# Fitting an antibody to a charged patch of CcdB

Lysine and arginine are awkward residues to grip. Their long, flexible side chains end in charges that are comfortable in water, and a binder that buries them must make up for the water it displaces. The site considered here, on the bacterial toxin CcdB, is rich in both.

The target sequence: MSQFAVYKNRDRASAKRFPYLLDVQHDFLSSLATRMVIPLGLKTTSSLAEQERLILSFKIEEHEVLLMTPQMAGVTLSQLGEQVDDLGYCRDDIVGAMDFLLFGY

The starting antibody Fv: VH: QVELVQSGAEVKKPGESLKISCKGSGYTSPVDFAGWVRQAPGKGLEWMGEILISDGGTEYSPSFQGQVTISADKSISTAYLQWSSLKASDTAMYYCARTGEDNSAFEYWGQGTLVTVSS VL: DIALTQPASVSGSPGQSITISCTGTSSDPRFMNYVSWYQQHPGKAPKLMIYEVNKRPSGVSNRFSGSKSGNTASLTISGLQAEDEADYYCSSYASNTPYEVFGGGTKLTVL

Here is the predicted structure of the unmutated complex.
Amino acid sequence: MSQFAVYKNRDRASAKRFPYLLDVQHDFLSSLATRMVIPLGLKTTSSLAEQERLILSFKIEEHEVLLMTPQMAGVTLSQLGEQVDDLGYCRDDIVGAMDFLLFGY
Amino acid sequence: QVELVQSGAEVKKPGESLKISCKGSGYTSPVDFAGWVRQAPGKGLEWMGEILISDGGTEYSPSFQGQVTISADKSISTAYLQWSSLKASDTAMYYCARTGEDNSAFEYWGQGTLVTVSS
Amino acid sequence: DIALTQPASVSGSPGQSITISCTGTSSDPRFMNYVSWYQQHPGKAPKLMIYEVNKRPSGVSNRFSGSKSGNTASLTISGLQAEDEADYYCSSYASNTPYEVFGGGTKLTVL
């Protein structure tokens, strides 16, 4: 597990809404029983629209997805499936979205 | 149109191994959970477990953990249910099911595979 | 030890409404948020009639409706018809225990 890794979502209850999970927890904190994630929803079926600074878009496994920043959550390690991507190159944009959500700037 | 086609009926003796299959077609969602459901003669439905076909991750009912193996071949959209040593009590109908295109319930069902285990 | 309890049988006459109950043993009310209902005719695979308490899949008659109150979910069939005679199973998927539970089933007889 590493910060900004993208995993398949193994939770059947939520996986249709959120096929992927973006790990945003710092690697220093990897001993915790949970990971803080931002779900990635399919752009075609998500309840949110793309929004500058807050709801970002990415391509994962040939699917356009949205960073569902307002639905950030802690998940158990068993919910994290196969790693399929890494968004470390987008770190500043992702951190900016979290800062905007939490602090408004 | 989603279709699930299961392998044919099996007649086996106790102690024999068995692997049954469920091939899906027409499914368009990138999220493909397949479940196995047992129905003993004259009895109700029992969820045995499930697999996310795309990554091979499995979950089992506590009642079936260690009793069977669920696997998949994502290249042919097929899920499998396997016993290493069958018992007479494994005699049942076995259904595969897949989640709906936009919901988490088992919307699509195979025709069932009857497994008969007798000496 | 999570279980779903259904009555063994219910009956009704053509044109009537009937209700089948499904009661969970879990103290967590969120367990009943993902209740599904399945219809099974003899010798056939189950058919999904209701998911997420009250949603109908495409192709299911609006005579079938679902609801819940507390730990009890209900399937209501209005305008009862002879072809509604079948076994009905509720199921639920607990969000904190990633496995599904089926109820024992209810045999609906149409008189």

Numbering runs sequentially along each chain rather than following an antibody scheme. Every structure, and every verdict on binding, is computed rather than measured. Each step modifies the best design so far, called the reference, and is compared with it.

## The loops around target R12

Step 1 makes heavy-chain P30→F, A34→V and S104→D, plus light-chain P98→L. Heavy-chain P30 rests on target L42 and H63, and S104 on target R12; the other two have no steady contact. Would binding get stronger?

Prediction: Yes, and this becomes the reference. The phenylalanine also reaches target P19 and Y20, the aspartate makes a backbone hydrogen bond to target R12, and the leucine meets target D11 and S78. Broader packing may explain the gain, though no replacement is tested alone.

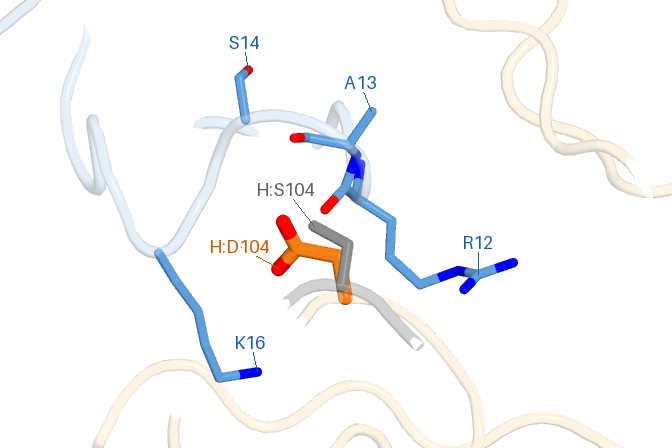
Heavy-chain S104→D near target R12 and A13, with the old side chain gray, the new one orange and target residues blue. The close-ups each come from a single predicted structure, whose polar contacts are dashed; the text counts only contacts that most of the models share.

Step 2 tries heavy-chain F33→Y, G57→S and D104→S, with light-chain P29→V. The phenylalanine covers target R10, R12 and A15, the glycine grazes R10, the aspartate meets R12 and A13, and the proline has no steady partner. Is this variant worse than the reference?

Prediction: No, they're comparable, so the reference stays. Tyrosine retains only the packing on target R12, while heavy-chain S104 keeps the backbone bond, suggesting that aspartate is dispensable there.

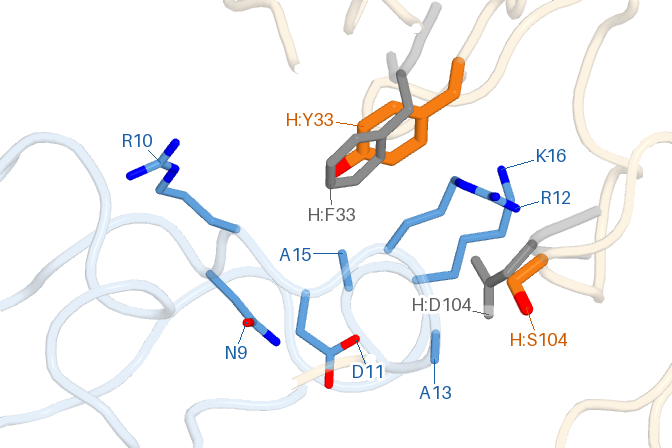
Heavy-chain F33→Y and D104→S with target R10, R12, A13 and A15.

Step 3 combines heavy-chain G57→S, T99→V and D104→S with light-chain L98→N. The old residues touch, respectively, target R10 (faintly), R12 and K16, R12 and A13, and D11 and S78. Would this make the binder better?

Prediction: Probably not; it looks worse. Valine lacks threonine's hydrogen bond to target K16, and asparagine trades packing for a bond to the target S78 backbone. Both serines are tolerated in step 2, so suspicion falls on these other replacements.

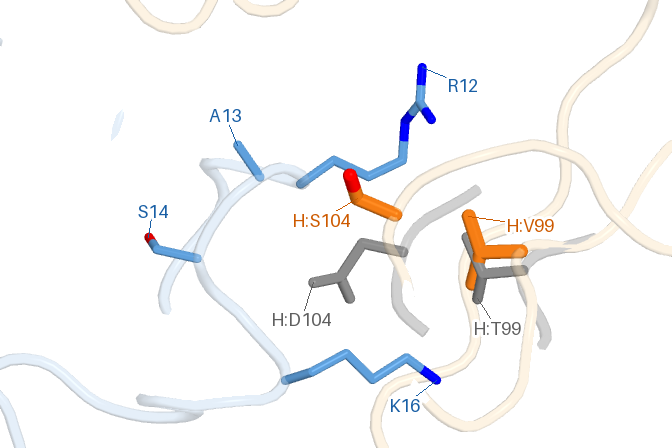
Heavy-chain D104→S and T99→V near target R12, A13 and K16.

Step 4 makes heavy-chain F33→D, E50→W, S54→Y and D55→Y. The phenylalanine covers target R10, R12 and A15, the glutamate pairs with R12, the serine bonds to K8, and the aspartate pairs with R10. Is this likely to strengthen binding?

Prediction: No, it probably weakens it greatly. No reliable pose emerges, but removing two acidic partners of the target's arginines is a plausible cause.

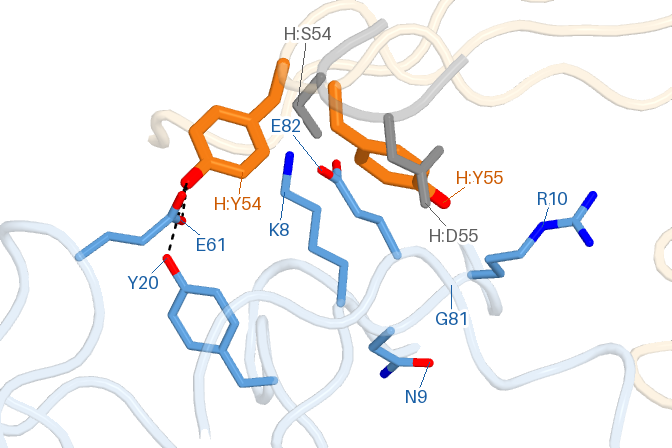
Heavy-chain D55→Y and S54→Y with target K8, R10 and E82.

## The heavy-chain and light-chain CDR3 loops

Step 5 brings heavy-chain D104→G and light-chain A94→S and Y99→L. Only the aspartate has steady contacts, with target R12 and A13. Could this boost affinity?

Prediction: Yes, it likely does, and the variant becomes the reference. Glycine keeps the backbone bond to target R12, and heavy-chain S29 settles against target K16. These small contact changes do not clearly explain the gain.

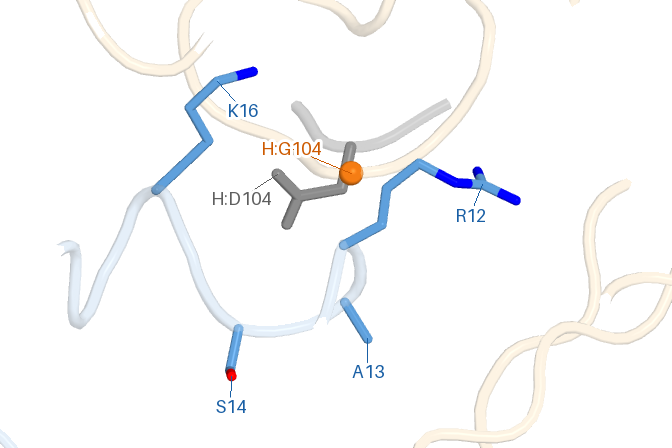
Heavy-chain D104→G beside target R12, A13 and K16.

Step 6 makes heavy-chain D55→N and T99→I, with light-chain Y93→F and L98→S. In that order, the originals pair with target R10, bond to K16, bond to the R12 backbone, and lie against D11 and S78. Would binding tighten?

Prediction: No, it would weaken sharply. The complex cannot be modelled with confidence, though losing a charge, two hydroxyls and a hydrophobic contact together could account for the drop.

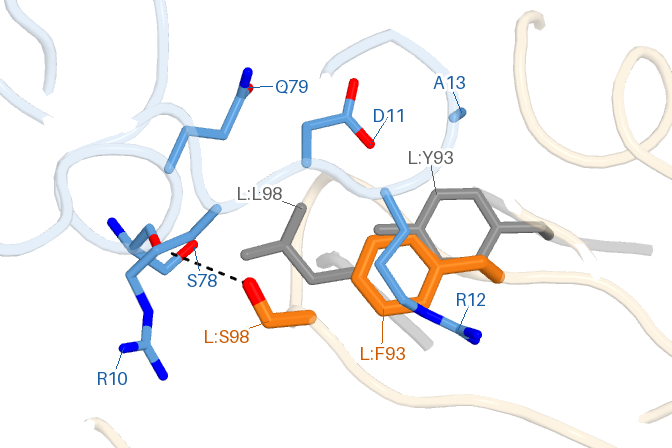
Light-chain Y93→F and L98→S near target D11, R12 and S78.

Step 7 pairs heavy-chain F33→R with light-chain L98→V. The ring lies over target R10, R12 and A15, and the leucine over D11 and S78. Does this variant bind less well than the reference?

Prediction: Yes, far less well. Its placement is uncertain, but an arginine introduced beside two target arginines would be expected to repel them.

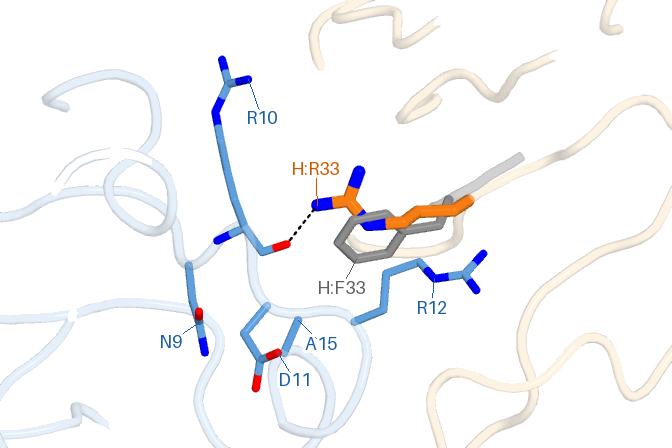
Heavy-chain F33→R with target R10, R12 and A15.

## Heavy-chain CDR1 and its neighbors

Step 8 tries heavy-chain F30→P, G104→D and F106→M. Heavy-chain F30 spans target P19, Y20, L42 and H63, while the other two contact target R12. Would this improve the binder?

Prediction: Probably not; it looks far worse. Proline reaches only target L42 and H63, whereas aspartate and methionine keep their contacts with R12. The shrunken hydrophobic patch is a likely contributor.

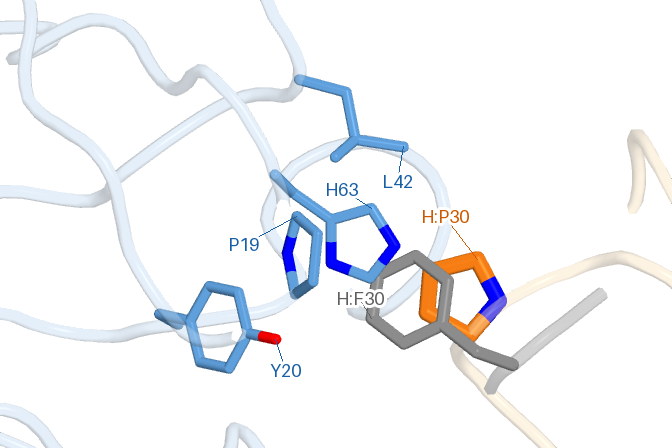
Heavy-chain F30→P against target P19, Y20, L42 and H63.

Step 9 combines heavy-chain F30→P and G104→S with light-chain S94→A and L98→Q. The phenylalanine covers that same patch, the glycine bonds to target R12, the leucine meets D11 and S78, and the serine has no steady contact. Is stronger binding likely?

Prediction: No, it is probably much weaker. Proline now touches only target H63, and glutamine swaps packing for a hydrogen bond to S78. Two hydrophobic contacts seem to erode together.

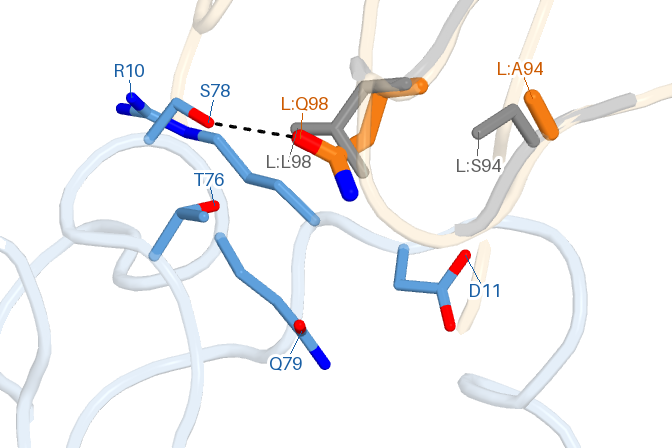
Light-chain L98→Q and S94→A near target D11, S78 and Q79.

Step 10 makes heavy-chain F33→A, removing the ring over target R10, R12 and A15, and light-chain L98→I, beside target D11 and S78. Could this raise affinity?

Prediction: No, it likely lowers it greatly. Isoleucine preserves leucine's contacts, but alanine hardly reaches target R12, which points to the missing ring as the main cost.

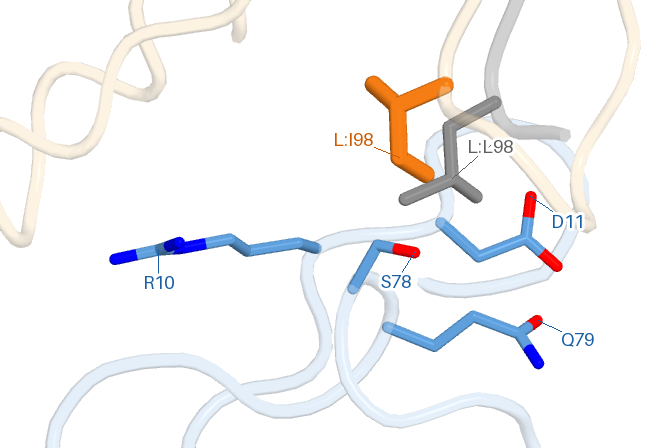
Light-chain L98→I with target D11 and S78.

Step 11 introduces heavy-chain F30→I, S54→R and G100→L. The phenylalanine covers the patch around target P19, the serine bonds to K8, and the glycine makes a backbone bond to K16. With these replacements, would binding get stronger?

Prediction: No, it would become much weaker. Isoleucine misses target Y20, arginine pairs with target E61 but sits near the positive K8, and several bonds to target K16 disappear. Any of these could contribute.

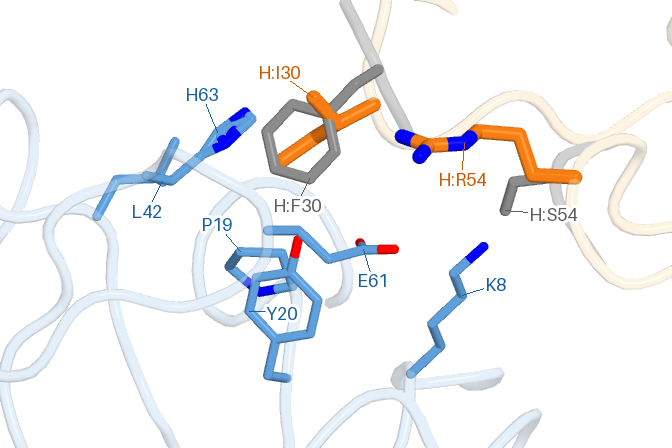
Heavy-chain F30→I and S54→R near target K8, P19, Y20 and E61.

Step 12 makes heavy-chain F30→N, V31→Q, E50→Q and N103→Q. The originals engage, respectively, the target's P19 patch, A15 and K16, R12, and K16. Is this variant a poorer binder than the reference?

Prediction: Yes, it is worse. Asparagine leaves the patch, although heavy-chain Q31 picks up target P19. The glutamate's salt bridge to target R12 becomes a hydrogen bond, and heavy-chain Q103 only skims target K16. Amides appear to be poor substitutes for the ring and the charge.

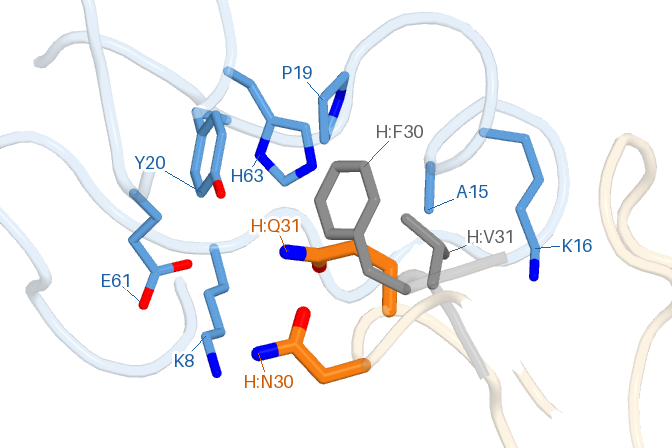
Heavy-chain V31→Q and F30→N with target A15, K16, P19 and E61.

Step 13 tries heavy-chain F33→M and E50→D, plus light-chain Y34→F. The phenylalanine covers target R10, R12 and A15, the glutamate pairs with R12, and the tyrosine touches A13. Would the binder benefit?

Prediction: Probably not; it looks far worse. The salt bridge and the target A13 contact survive, but methionine touches only R12. Losing a flat aromatic face may be responsible, and the shorter acid may also fit less well.

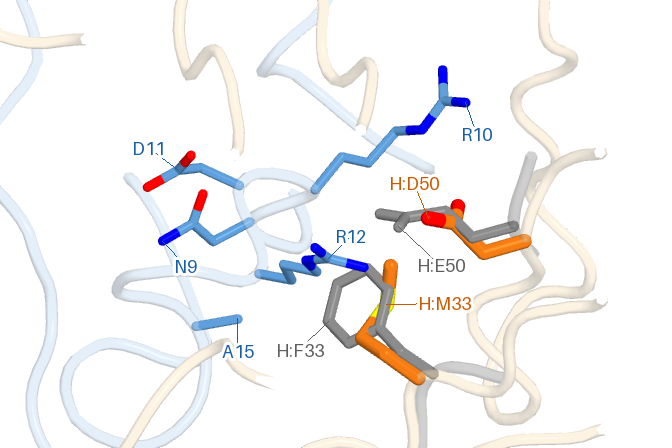
Heavy-chain F33→M and E50→D beside target R10, R12 and A15.

## Around target K16

Step 14 pairs heavy-chain G100→E with D102→Y. The glycine makes a backbone bond to target K16, which the aspartate only brushes. Is this likely to strengthen binding?

Prediction: No, it probably weakens it. Glutamate forms no salt bridge with the lysine, the backbone bond goes, and tyrosine finds no steady partner. Heavy-chain Y27, S29 and V31 also lose contacts with target K16, suggesting that its pocket is disturbed.

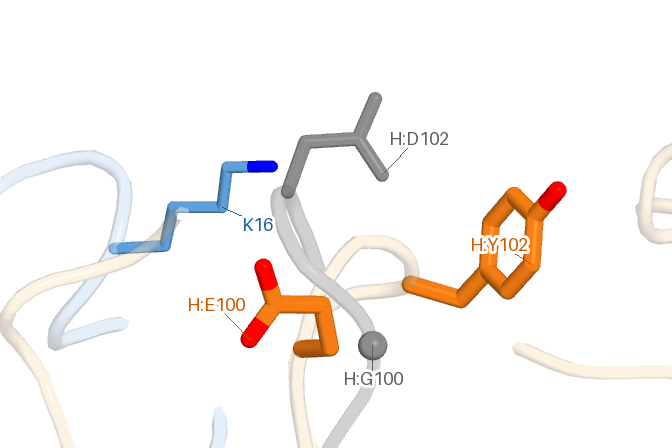
Heavy-chain G100→E and D102→Y near target K16.

Step 15 makes heavy-chain G57→I, G100→P and E101→T. The first residue grazes target R10, the second bonds to K16, and the third lightly touches K16. Could affinity rise?

Prediction: No, it likely falls steeply. Isoleucine meets target R10 and threonine gains a backbone bond to K16, but proline loses the glycine's bond, and heavy-chain D55 loses its salt bridge to target R10. Proline's constrained backbone may not suit this loop.

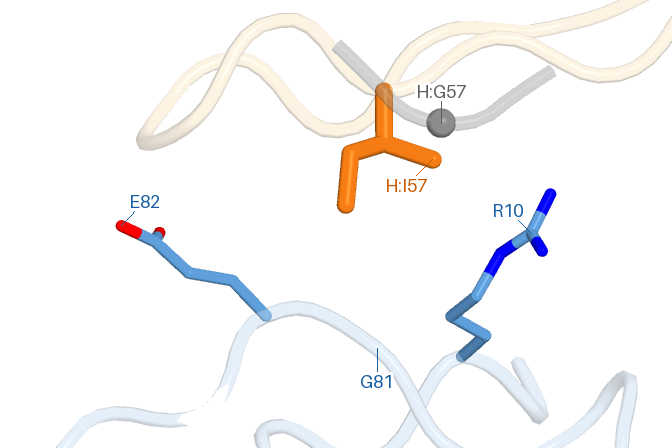
Heavy-chain G57→I with target R10, G81 and E82.

## Heavy-chain CDR2 and the light-chain rim

Step 16 combines heavy-chain F33→D, E50→S and D55→Y with light-chain S95→Y. The ring covers target R10, R12 and A15, the two acids pair with R12 and R10, and the serine bonds to D11. Would the antibody hold on more tightly?

Prediction: No, far more loosely. The new aspartate pairs with target K16, serine bonds to R12, and the tyrosines rest on target K8, P19 and D11. These contacts apparently cannot repay the loss of the ring and two salt bridges.

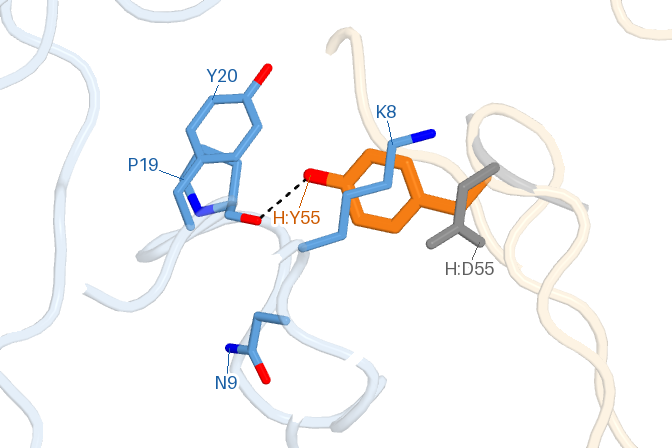
Heavy-chain D55→Y near target K8 and P19, with the old binder laid onto the new pose.

Step 17 makes heavy-chain L52→Y and light-chain N96→S. The leucine only brushes target N9 and R10, and the asparagine skims T76. Is this variant worse than the reference?

Prediction: No, it's better, and it becomes the reference. Tyrosine lies against target K8, while serine remains at the fringe of T76. An aromatic face along the lysine's carbon chain is the likelier explanation, though the replacements are not tested separately.

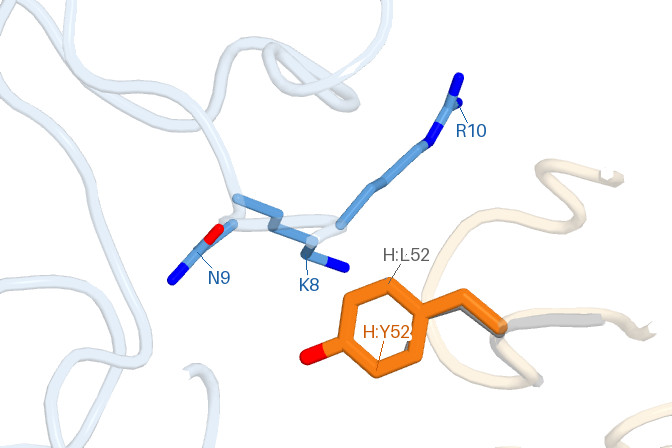
Heavy-chain L52→Y beside target K8, N9 and R10.

Step 18 tries heavy-chain G57→Y and light-chain L98→F. The glycine grazes target R10, and the leucine sits on D11 and S78. Would this make the binder better?

Prediction: Probably not; it looks worse. The new tyrosine meets target R10 and phenylalanine adds Q79, but heavy-chain Y52 and D55 stop packing against target K8. The added bulk may displace more useful contacts.

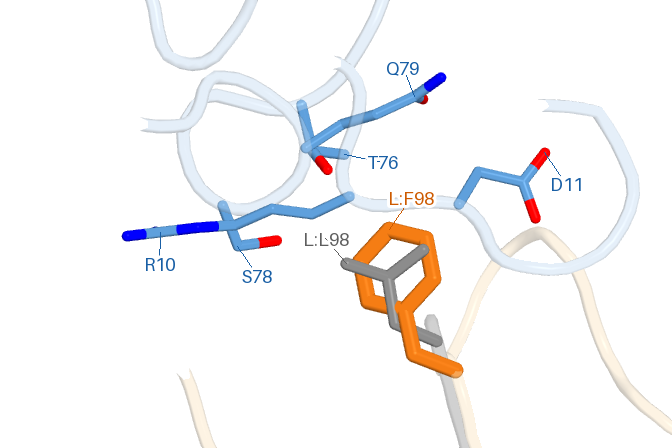
Light-chain L98→F with target D11, S78 and Q79.

## The whole interface

The best design comes from step 17 and is predicted to bind far better than the start. It carries heavy-chain P30→F, A34→V, L52→Y and S104→G, with light-chain A94→S, N96→S, P98→L and Y99→L.

Its sequence: VH: QVELVQSGAEVKKPGESLKISCKGSGYTSFVDFVGWVRQAPGKGLEWMGEIYISDGGTEYSPSFQGQVTISADKSISTAYLQWSSLKASDTAMYYCARTGEDNGAFEYWGQGTLVTVSS VL: DIALTQPASVSGSPGQSITISCTGTSSDPRFMNYVSWYQQHPGKAPKLMIYEVNKRPSGVSNRFSGSKSGNTASLTISGLQAEDEADYYCSSYSSSTLLEVFGGGTKLTVL

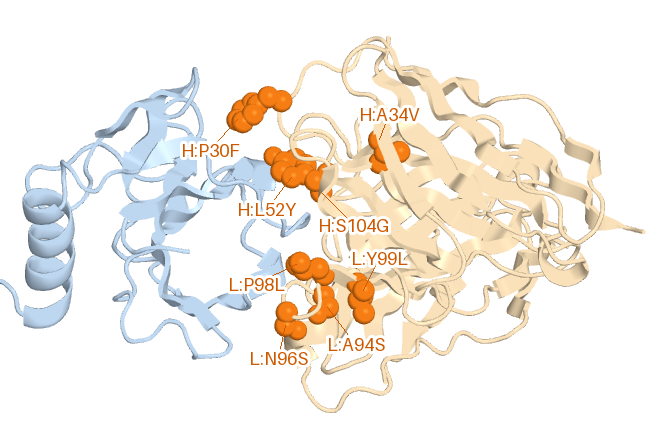
The final complex, with the target pale blue, the binder pale orange and side chains that differ from the start as orange spheres.

The predictions favor meeting CcdB's basic residues with both polar partners and aromatic surfaces. Target R12 pairs with heavy-chain E50 and light-chain E100 while lying against heavy-chain F33 and F106 and light-chain Y93. Heavy-chain D55 pairs with target R10, and heavy-chain Y52 and S54 hold target K8. Target K16 takes hydrogen bonds from heavy-chain Y27, T99, G100 and N103.

They also favor phenylalanine at heavy-chain 30, over target P19, L42 and H63, an aromatic ring at heavy-chain 33, glycine at heavy-chain 100 and 104, and leucine at light-chain 98. Because replacements come in groups, each preference is an inference. On that evidence, avoid removing those rings or the acids facing the arginines, placing positive charge beside the target's basic residues, or giving heavy-chain 100 a bulkier residue, even one whose charge looks complementary.